Scientist: How does a nanobody grip a surface where charged helices run alongside exposed hydrophobic side chains? That is the problem posed by this YCII-related domain-containing protein from Actinoplanes auranticolor.

Target: MKFMLLIYSSTEAGDARSWPEQDQRSKGRAALVEELFDSGEYVDGNMLASLDRSRTVQVDARSATDGPYLEAEGYLAGYDVVDCENLHRAEAIAARLSDATSCVVEIRPIMHFGSDLVTGV

Starting nanobody: QVQLQESGGGLVQAGESLRLSCAASGGTRFVVETGWFRQAPGKEREFVASIDWDGETKYAMDFVKGRFTISRDNSKNTLYLQMNSLKPEDTAVYYCAARHRFAFYDDNYGYAYWGQGTQVTVSS

Modelled complex:
């Protein structure tokens, strides 16, 4: 089953850490992803560009508007897509990702239009 | 985890050459760029040179200007910095650093993995 893990950073990120200590959060996601590659559960993921580079387009608009569509307490900083056994496994992965990055992680099941996931059962 | 270990620093005379090495170990599979930084006492850490996965190199233009050459030996997982025509102002701790494809950044850019540094001292 595929799940999108949405990584939300707080607006208070970018703390007073020194250069060497900055690495600790940076390495945490990398280590988890390497394990997921080894288990065959990793599909894809990226960090997203700064929020001020976002554009929003709505129905019937001819041009985009600047900024994100939704205002939130934090911002969407990145995502990881995993293919794992079930939601319980996805929650375990998300908990490790949240701990490693100090971010809130939202789990979104990805719709599948194949024989296994769209049977309606 | 990626681990980086610098070597080859030391005391040299102005005009001499020095070759720094950086041995990479651990999970280097997703390292996409490696580079050298330096930090003189009381100064901010500054970029020296980098080489990406494709072998494309970048140099700090102001002080490097044809004196330094970055290279990589993929068979040994080793990064090199050849420093020629050394000057007293090149005196610094030199750091090897690596950018990881899946590192988390909260400021858009950064090297996630760093070595401990090697001292280079150039006397006049």
């Amino acid at each position: 089953m595929k799940f999108m893990l949405l990584i939300y950073s707080s607006t208070e990120a970018g703390d007073a850490r020194s250069w060497p200590e900055q690495d600790q959060r940076s390495k945490g996601r990398a280590a988890l992803v390497e394990e997921l590659f080894d288990s065959g559960e990793y599909v894809d993921g990226n960090m997203l560009a700064s929020l001020d580079r976002s554009r929003t387009v709505q129905v019937d608009a001819r041009s985009a508007t600047d900024g994100p569509y939704l205002e939130a307490e934090g911002y969407l900083a990145g995502y990881d897509v995993v293919d794992c056994e079930n939601l319980h496994r996805a929650e375990a992965i998300a908990a490790r990702l949240s701990d490693a990055t100090s971010c809130v992680v939202e789990i979104r099941p990805i719709m599948h239009f194949g024989s296994d996931l769209v049977t309606g059962v | 985890q990626v681990q980086l270990q610098e070597s080859g620093g030391g005391l040299v005379q102005a005009g001499e050459s020095l070759r720094l090495s950086c041995a990479a170990s651990g999970g280097t599979r997703f390292v996409v760029e490696t580079g050298w930084f330096r930090q003189a006492p009381g100064k901010e850490r500054e970029f020296v040179a980098s080489i990406d996965w494709d072998g494309e190199t970048k140099y700090a233009m102001d002080f490097v200007k044809g004196r330094f050459t970055i290279s990589r030996d993929n068979s040994k997982n080793t990064l090199y910095l050849q420093m020629n025509s050394l000057k007293p102002e090149d005196t610094a701790v030199y750091y090897c650093a690596a950018r990881h494809r899946f590192a988390f950044y909260d400021d858009n850019y950064g090297y996630a993995y760093w070595g401990q540094g090697t001292q280079v001292t150039v006397s006049s």

Colleague: It has to cover the greasy patches while satisfying the polar groups around them. The starting design mainly uses CDR3, with help from CDR1. Numbering is sequential along each chain, with no antibody scheme. All structures and binding changes here are computed predictions, not measurements.

Scientist: The first step pairs A103S with F104W in CDR3. Ala103 only grazes the target, while Phe104 lies against its Arg25, Met47, Thr101 and Cys103. Is binding impaired?

Colleague: Yes, it is predicted to be. Ser103 meets target Ser26, but Trp104 trades those partners for Ile7 and Arg29. The larger ring may not fit, though either mutation could be responsible.

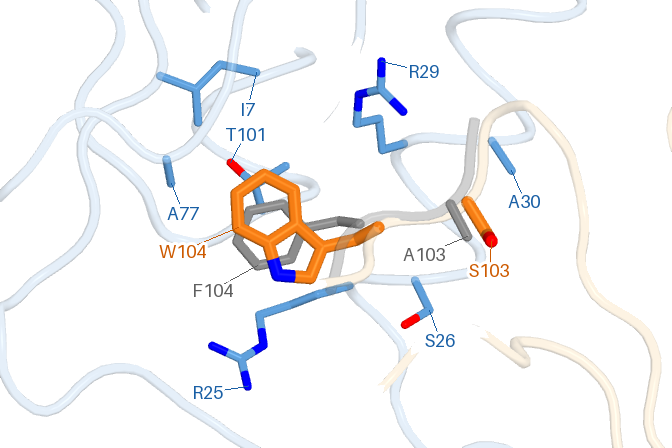
A103S and F104W near target Ser26, Arg29 and Ile7, with old side chains gray, new ones orange and target residues blue. Each close-up shows one of several predicted models, with close polar atoms joined by dashes; a bond that most other predictions lack is treated as absent in the text.

Scientist: CDR3's Tyr109 has no steady target contact. Is Y109G an improvement on the current lead?

Colleague: No, the two are predicted to be roughly equal. Glycine makes no contact either, so the ring seems dispensable in this pose.

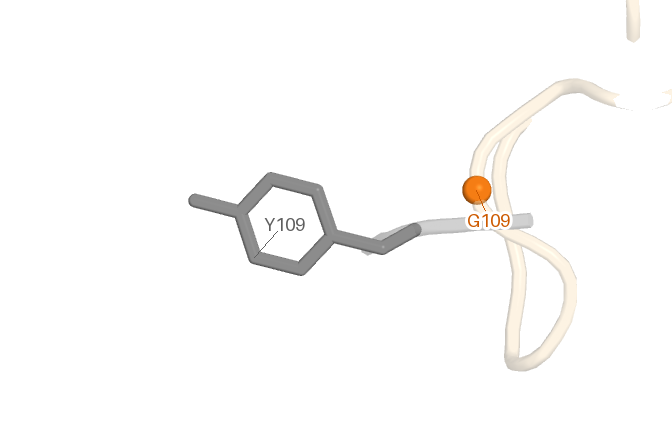
Y109G, with no target residue near enough to show.

Scientist: Phe102 in CDR3 rests on target Val33 and Tyr42, and its backbone hydrogen-bonds to Arg29 and Ala30. After F102I, does the nanobody bind more or less avidly?

Colleague: Far less avidly, the prediction says, and no reliable pose emerges. Isoleucine is hydrophobic too, but its branched shape probably cannot replace a flat ring.

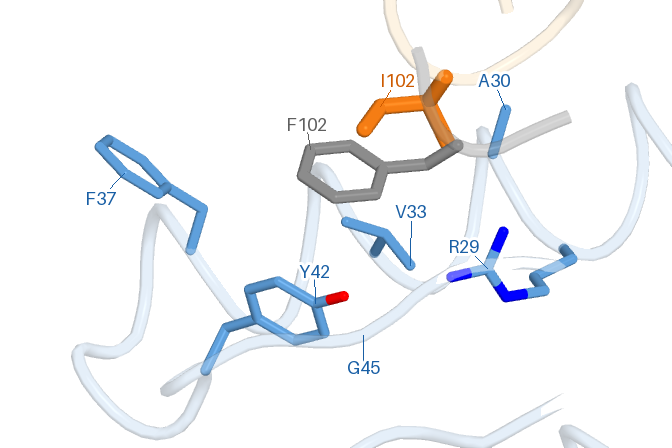
F102I among target Val33, Phe37 and Tyr42.

Scientist: Does F102Y, at that same spot by Val33 and Tyr42, impair binding?

Colleague: No, predicted binding is preserved. Tyrosine keeps the contacts and also reaches target Phe37, so there appears to be room for a hydroxyl. With no clear gain, the starting design stays the lead.

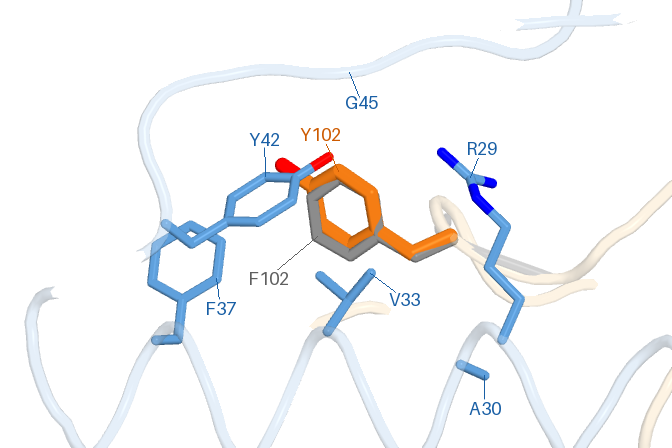
F102Y beside target Val33, Phe37 and Tyr42.

Scientist: And does F102Q, putting an amide in place of that ring, improve on the current lead?

Colleague: No, it is a large predicted setback, with no trustworthy pose. A flexible, polar side chain presumably covers this hydrophobic patch poorly.

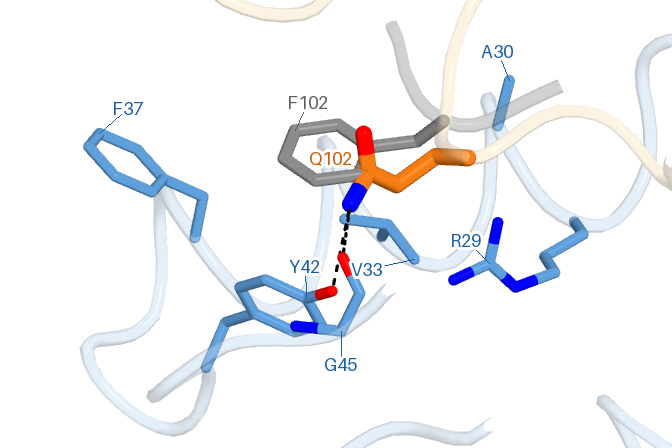
F102Q near target Val33, Phe37 and Tyr42.

Scientist: CDR3's Tyr105 leans on target Met47. Is binding more or less avid after Y105M?

Colleague: Apparently neither; modelled binding looks unchanged. The new methionine only brushes Met47, which suggests that the ring contributes little here.

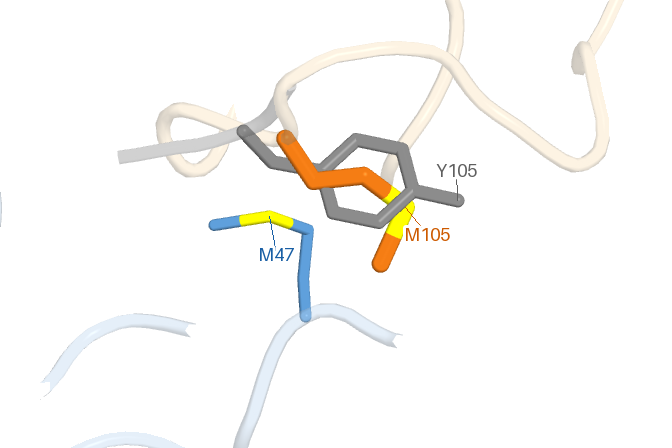
Y105M next to target Met47.

Scientist: Next come Y105P and D106S together, replacing that tyrosine and an aspartate that just skims target Tyr75. Is binding impaired?

Colleague: No, it is predicted to hold. Pro105 still lies against Met47, and Ser106 lightly meets target Ser26. This stretch seems tolerant for now, and neither mutation is kept.

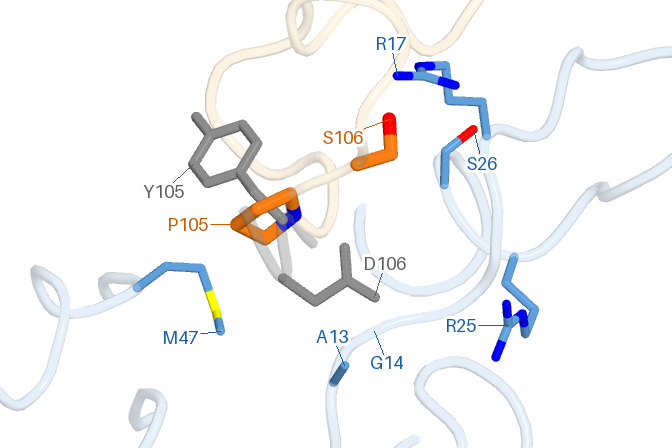
Y105P and D106S near target Met47 and Ser26.

Scientist: Now F102Y returns with A103G. Phe102 sits on target Val33 and Tyr42, and Ala103 grazes Ser26, Arg29, Ala30 and Met47. Is the pair an improvement?

Colleague: Yes, a predicted improvement, and it becomes the current lead. Tyr102 again reaches target Phe37, and Gly103's backbone hydrogen-bonds to target Arg29. Further along, Tyr109 meets target Gln22, and the loop's backbone bonds to Ser26 and Asp23, although Tyr113 leaves Lys27. Since F102Y alone is neutral, glycine probably makes the difference, at least beside tyrosine, perhaps by letting the loop settle against the helix.

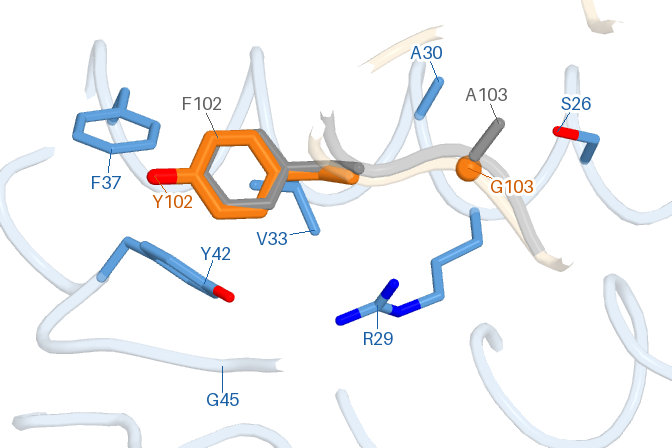
F102Y and A103G with target Arg29, Val33, Phe37 and Tyr42.

Scientist: Asn108 in CDR3 makes only glancing contact with target Trp19. Does N108R make binding more or less avid?

Colleague: More avid, by the prediction, so it joins the lead. Arg108 forms a salt bridge with target Glu12 and rests against Gly14. Binder Asp107 engages target Ala49 and Ser50, and binder Arg29 pairs with Glu34, though those recent backbone bonds to Ser26 and Asp23 go. A long, positive side chain plausibly suits this acidic edge.

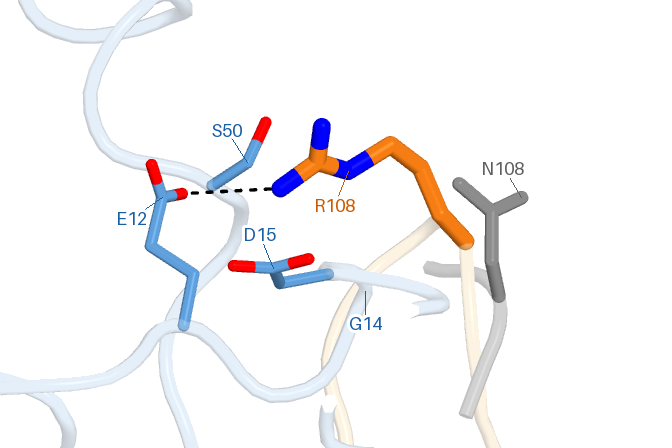
N108R beside target Glu12, Gly14 and Asp15.

Scientist: The next step combines R29K in CDR1 with Y102V. Binder Arg29 forms salt bridges with target Glu34 and Asp38, and Tyr102 covers Val33, Phe37 and Tyr42. Is binding impaired?

Colleague: Yes, severely in the prediction, and no dependable pose remains. Losing the ring is the likelier cause, given F102I and F102Q, but lysine's share cannot be separated.

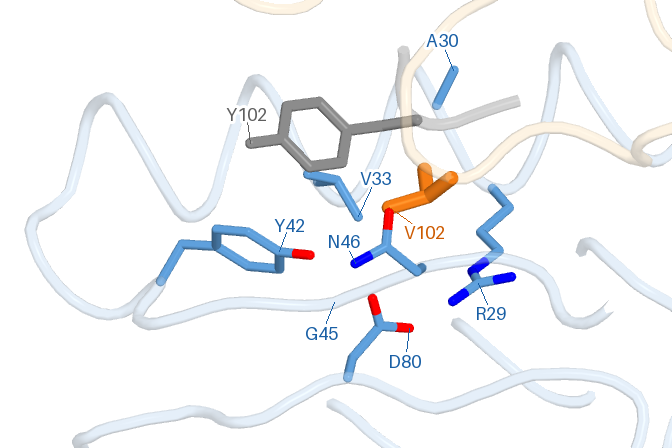
Y102V near target Arg29, Val33 and Tyr42.

Scientist: Ala112, late in CDR3, sits against target Asp23. Does A112W improve on the current lead?

Colleague: No, it is predicted to be much worse. Tryptophan hardly contacts Asp23, and Tyr109 loses its hydrogen bonds to that residue, bonding to the backbone of target Gly14 instead. The bulk probably pushes the loop out of place.

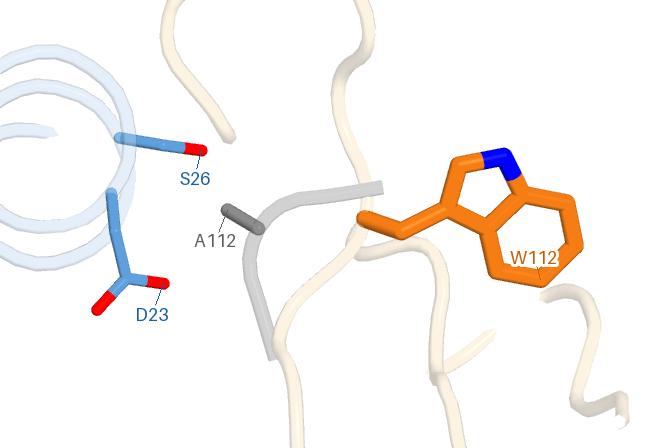
A112W beside target Asp23 and Ser26.

Scientist: What about D106S alone? Asp106 now touches target Ala13 and hydrogen-bonds to Gly14's backbone, but lies near the like-charged Glu12. More avid or less?

Colleague: Less avid, the model suggests. Ser106 bonds to target Ser9 and the pose shifts, separating Phe104 from target Ser26 and Asp107 from Ala49. Aspartate's hold on the backbone may outweigh the repulsion. That hold is absent from the starting design, which could explain why the earlier pairing with Y105P is harmless.

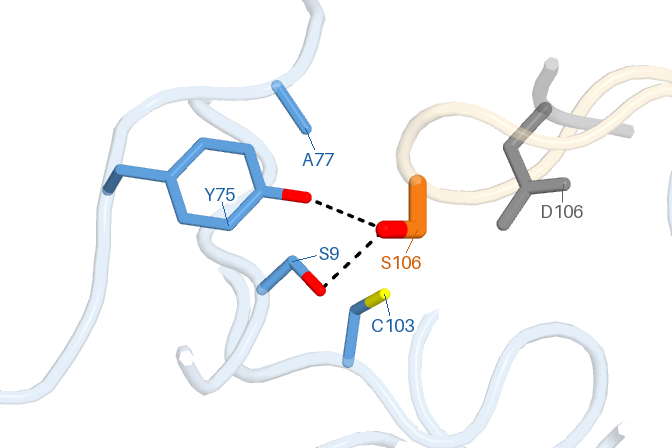
D106S near target Ser9, Tyr75 and Ala77, with the old binder laid onto the new pose.

Scientist: Binder Thr34 in CDR1 has no lasting contact with the target. Does T34M impair binding?

Colleague: Yes, predicted binding weakens. Methionine makes no contact either, yet binder Arg29 loses its salt bridges to target Glu34 and Asp38. The effect looks indirect, perhaps through the shape of CDR1.

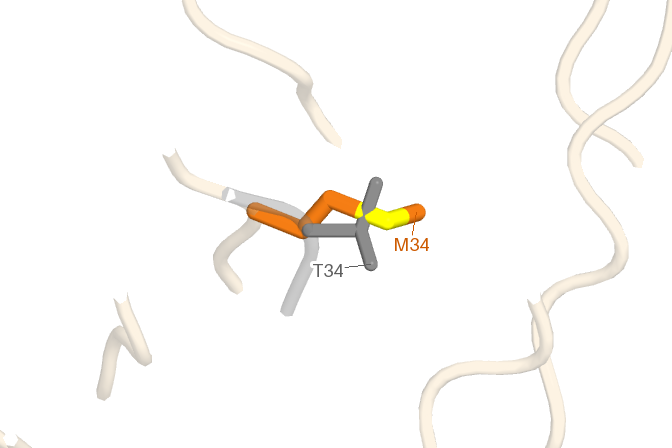
T34M, with no target residue within drawing range.

Scientist: Its neighbour, binder Glu33, also lacks a steady contact. Is E33A an improvement?

Colleague: Yes, it is predicted to be, and it is carried forward. Alanine stays clear of the target too, so contacts do not explain the gain. Shedding a negative charge might help against a site with many acidic residues, but that is conjecture.

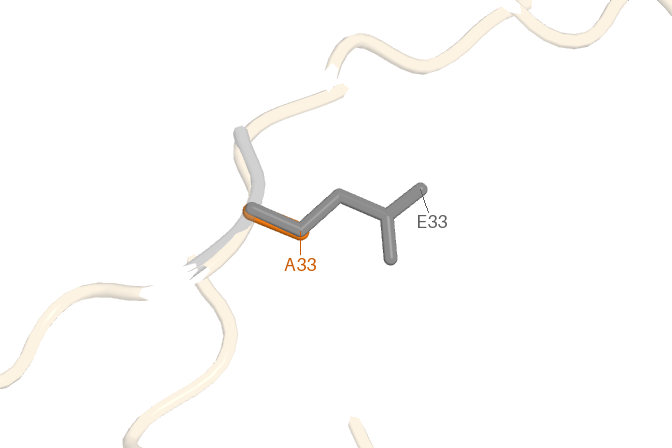
E33A, with no target residue close enough to appear.

Scientist: Tyr113, at the end of CDR3, lies along target Lys27. Is binding more or less avid after Y113R?

Colleague: Much less avid, as modelled. Arginine scarcely reaches Lys27, Phe104 leaves target Ala13, and Asp106 loses its bond to Gly14. A positive charge is probably a poor substitute for a ring beside lysine, and the disturbance seems to spread through the loop.

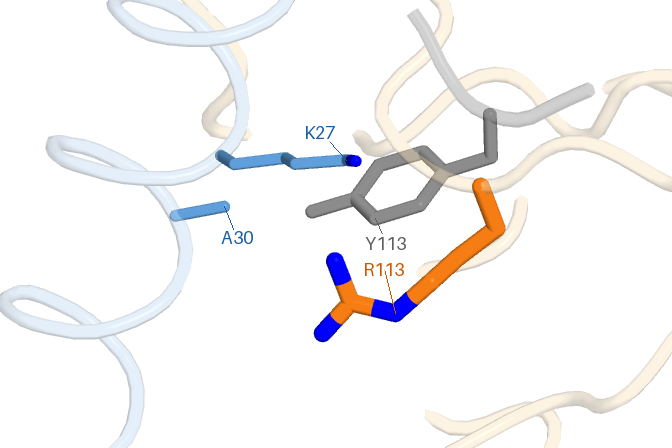
Y113R near target Lys27 and Ala30.

Scientist: Now take F104Y with Y109W. Phe104 nestles among target Ala13, Arg25, Ser26, Met47, Thr101 and Cys103. Tyr109 by now touches Ala13 and Gln22 and hydrogen-bonds to Asp23. Is binding impaired?

Colleague: Yes, the predicted loss is large. Tyr104 retains only Met47, Trp109 moves to target Trp19, and Tyr102 and Gly103 lose backbone bonds to the helix. The pocket may have no room for a hydroxyl, or Tyr109's hydrogen bonding may be missed; the pair cannot tell us which.

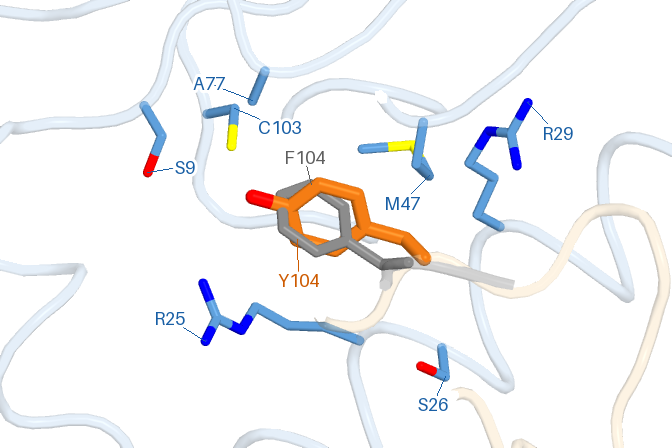
F104Y among target Arg25, Ser26, Met47 and Cys103.

Scientist: Back at Ala112, against target Asp23, does A112N improve on the current lead?

Colleague: No, it is a big step backward in the prediction. Asparagine lies on target Ser26 instead, while Phe104 loses Ser26 and Ala13. With both a modest polar group and a large ring faring badly, the position probably needs to stay small.

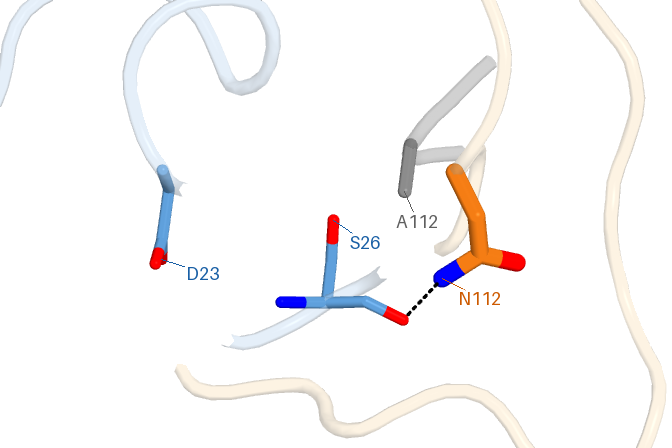
A112N beside target Asp23 and Ser26.

Scientist: Tyr102 still covers target Val33, Phe37 and Tyr42. After Y102I, is binding more or less avid?

Colleague: Far less avid by prediction, with no convincing pose. As with F102I, the ring seems essential, and the gains elsewhere do not make up for its loss.

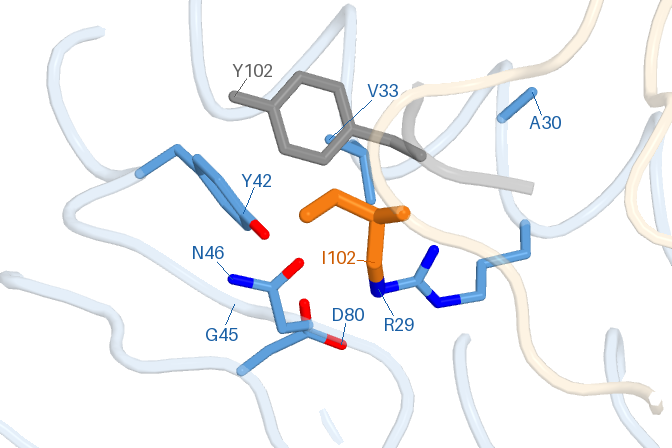
Y102I near target Arg29, Val33 and Tyr42.

Scientist: Which design comes out best overall?

Colleague: The one carrying E33A, F102Y, A103G and N108R. It is predicted to bind far better than the start, with a confidently modelled interface.

Final nanobody: QVQLQESGGGLVQAGESLRLSCAASGGTRFVVATGWFRQAPGKEREFVASIDWDGETKYAMDFVKGRFTISRDNSKNTLYLQMNSLKPEDTAVYYCAARHRYGFYDDRYGYAYWGQGTQVTVSS

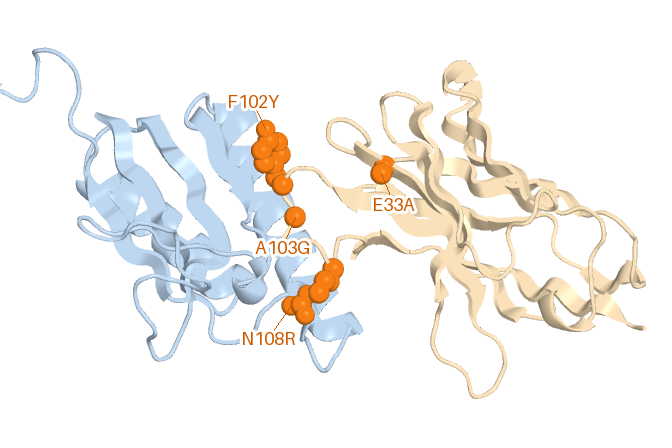
The final complex, with the target pale blue, the binder pale orange and side chains that differ from the start as orange spheres.

Scientist: So what does this target want from a binder?

Colleague: The predictions favor a CDR3 anchored by aromatic rings: phenylalanine or tyrosine at 102, over target Val33 and Tyr42, and phenylalanine at 104, in the pocket by Met47 and Cys103. Between them, glycine appears to suit the close approach to the helix.

Around that core, they favor matched polar partners. Arg108 pairs with target Glu12 and Asp15, Asp107 with Arg53, and binder Arg29 with Asp38, while Asp106 holds Gly14's backbone and Tyr109 bonds to Asp23. They also favor Tyr113 along target Lys27, alanine at binder positions 33 and 112, and threonine over methionine at 34. Position 105 looks forgiving, at least in the starting design.

The changes to avoid, on these predictions, are losing the ring at 102, enlarging 112 and putting arginine at 113. Bigger rings at 104 are suspect too, although they appear only alongside other mutations.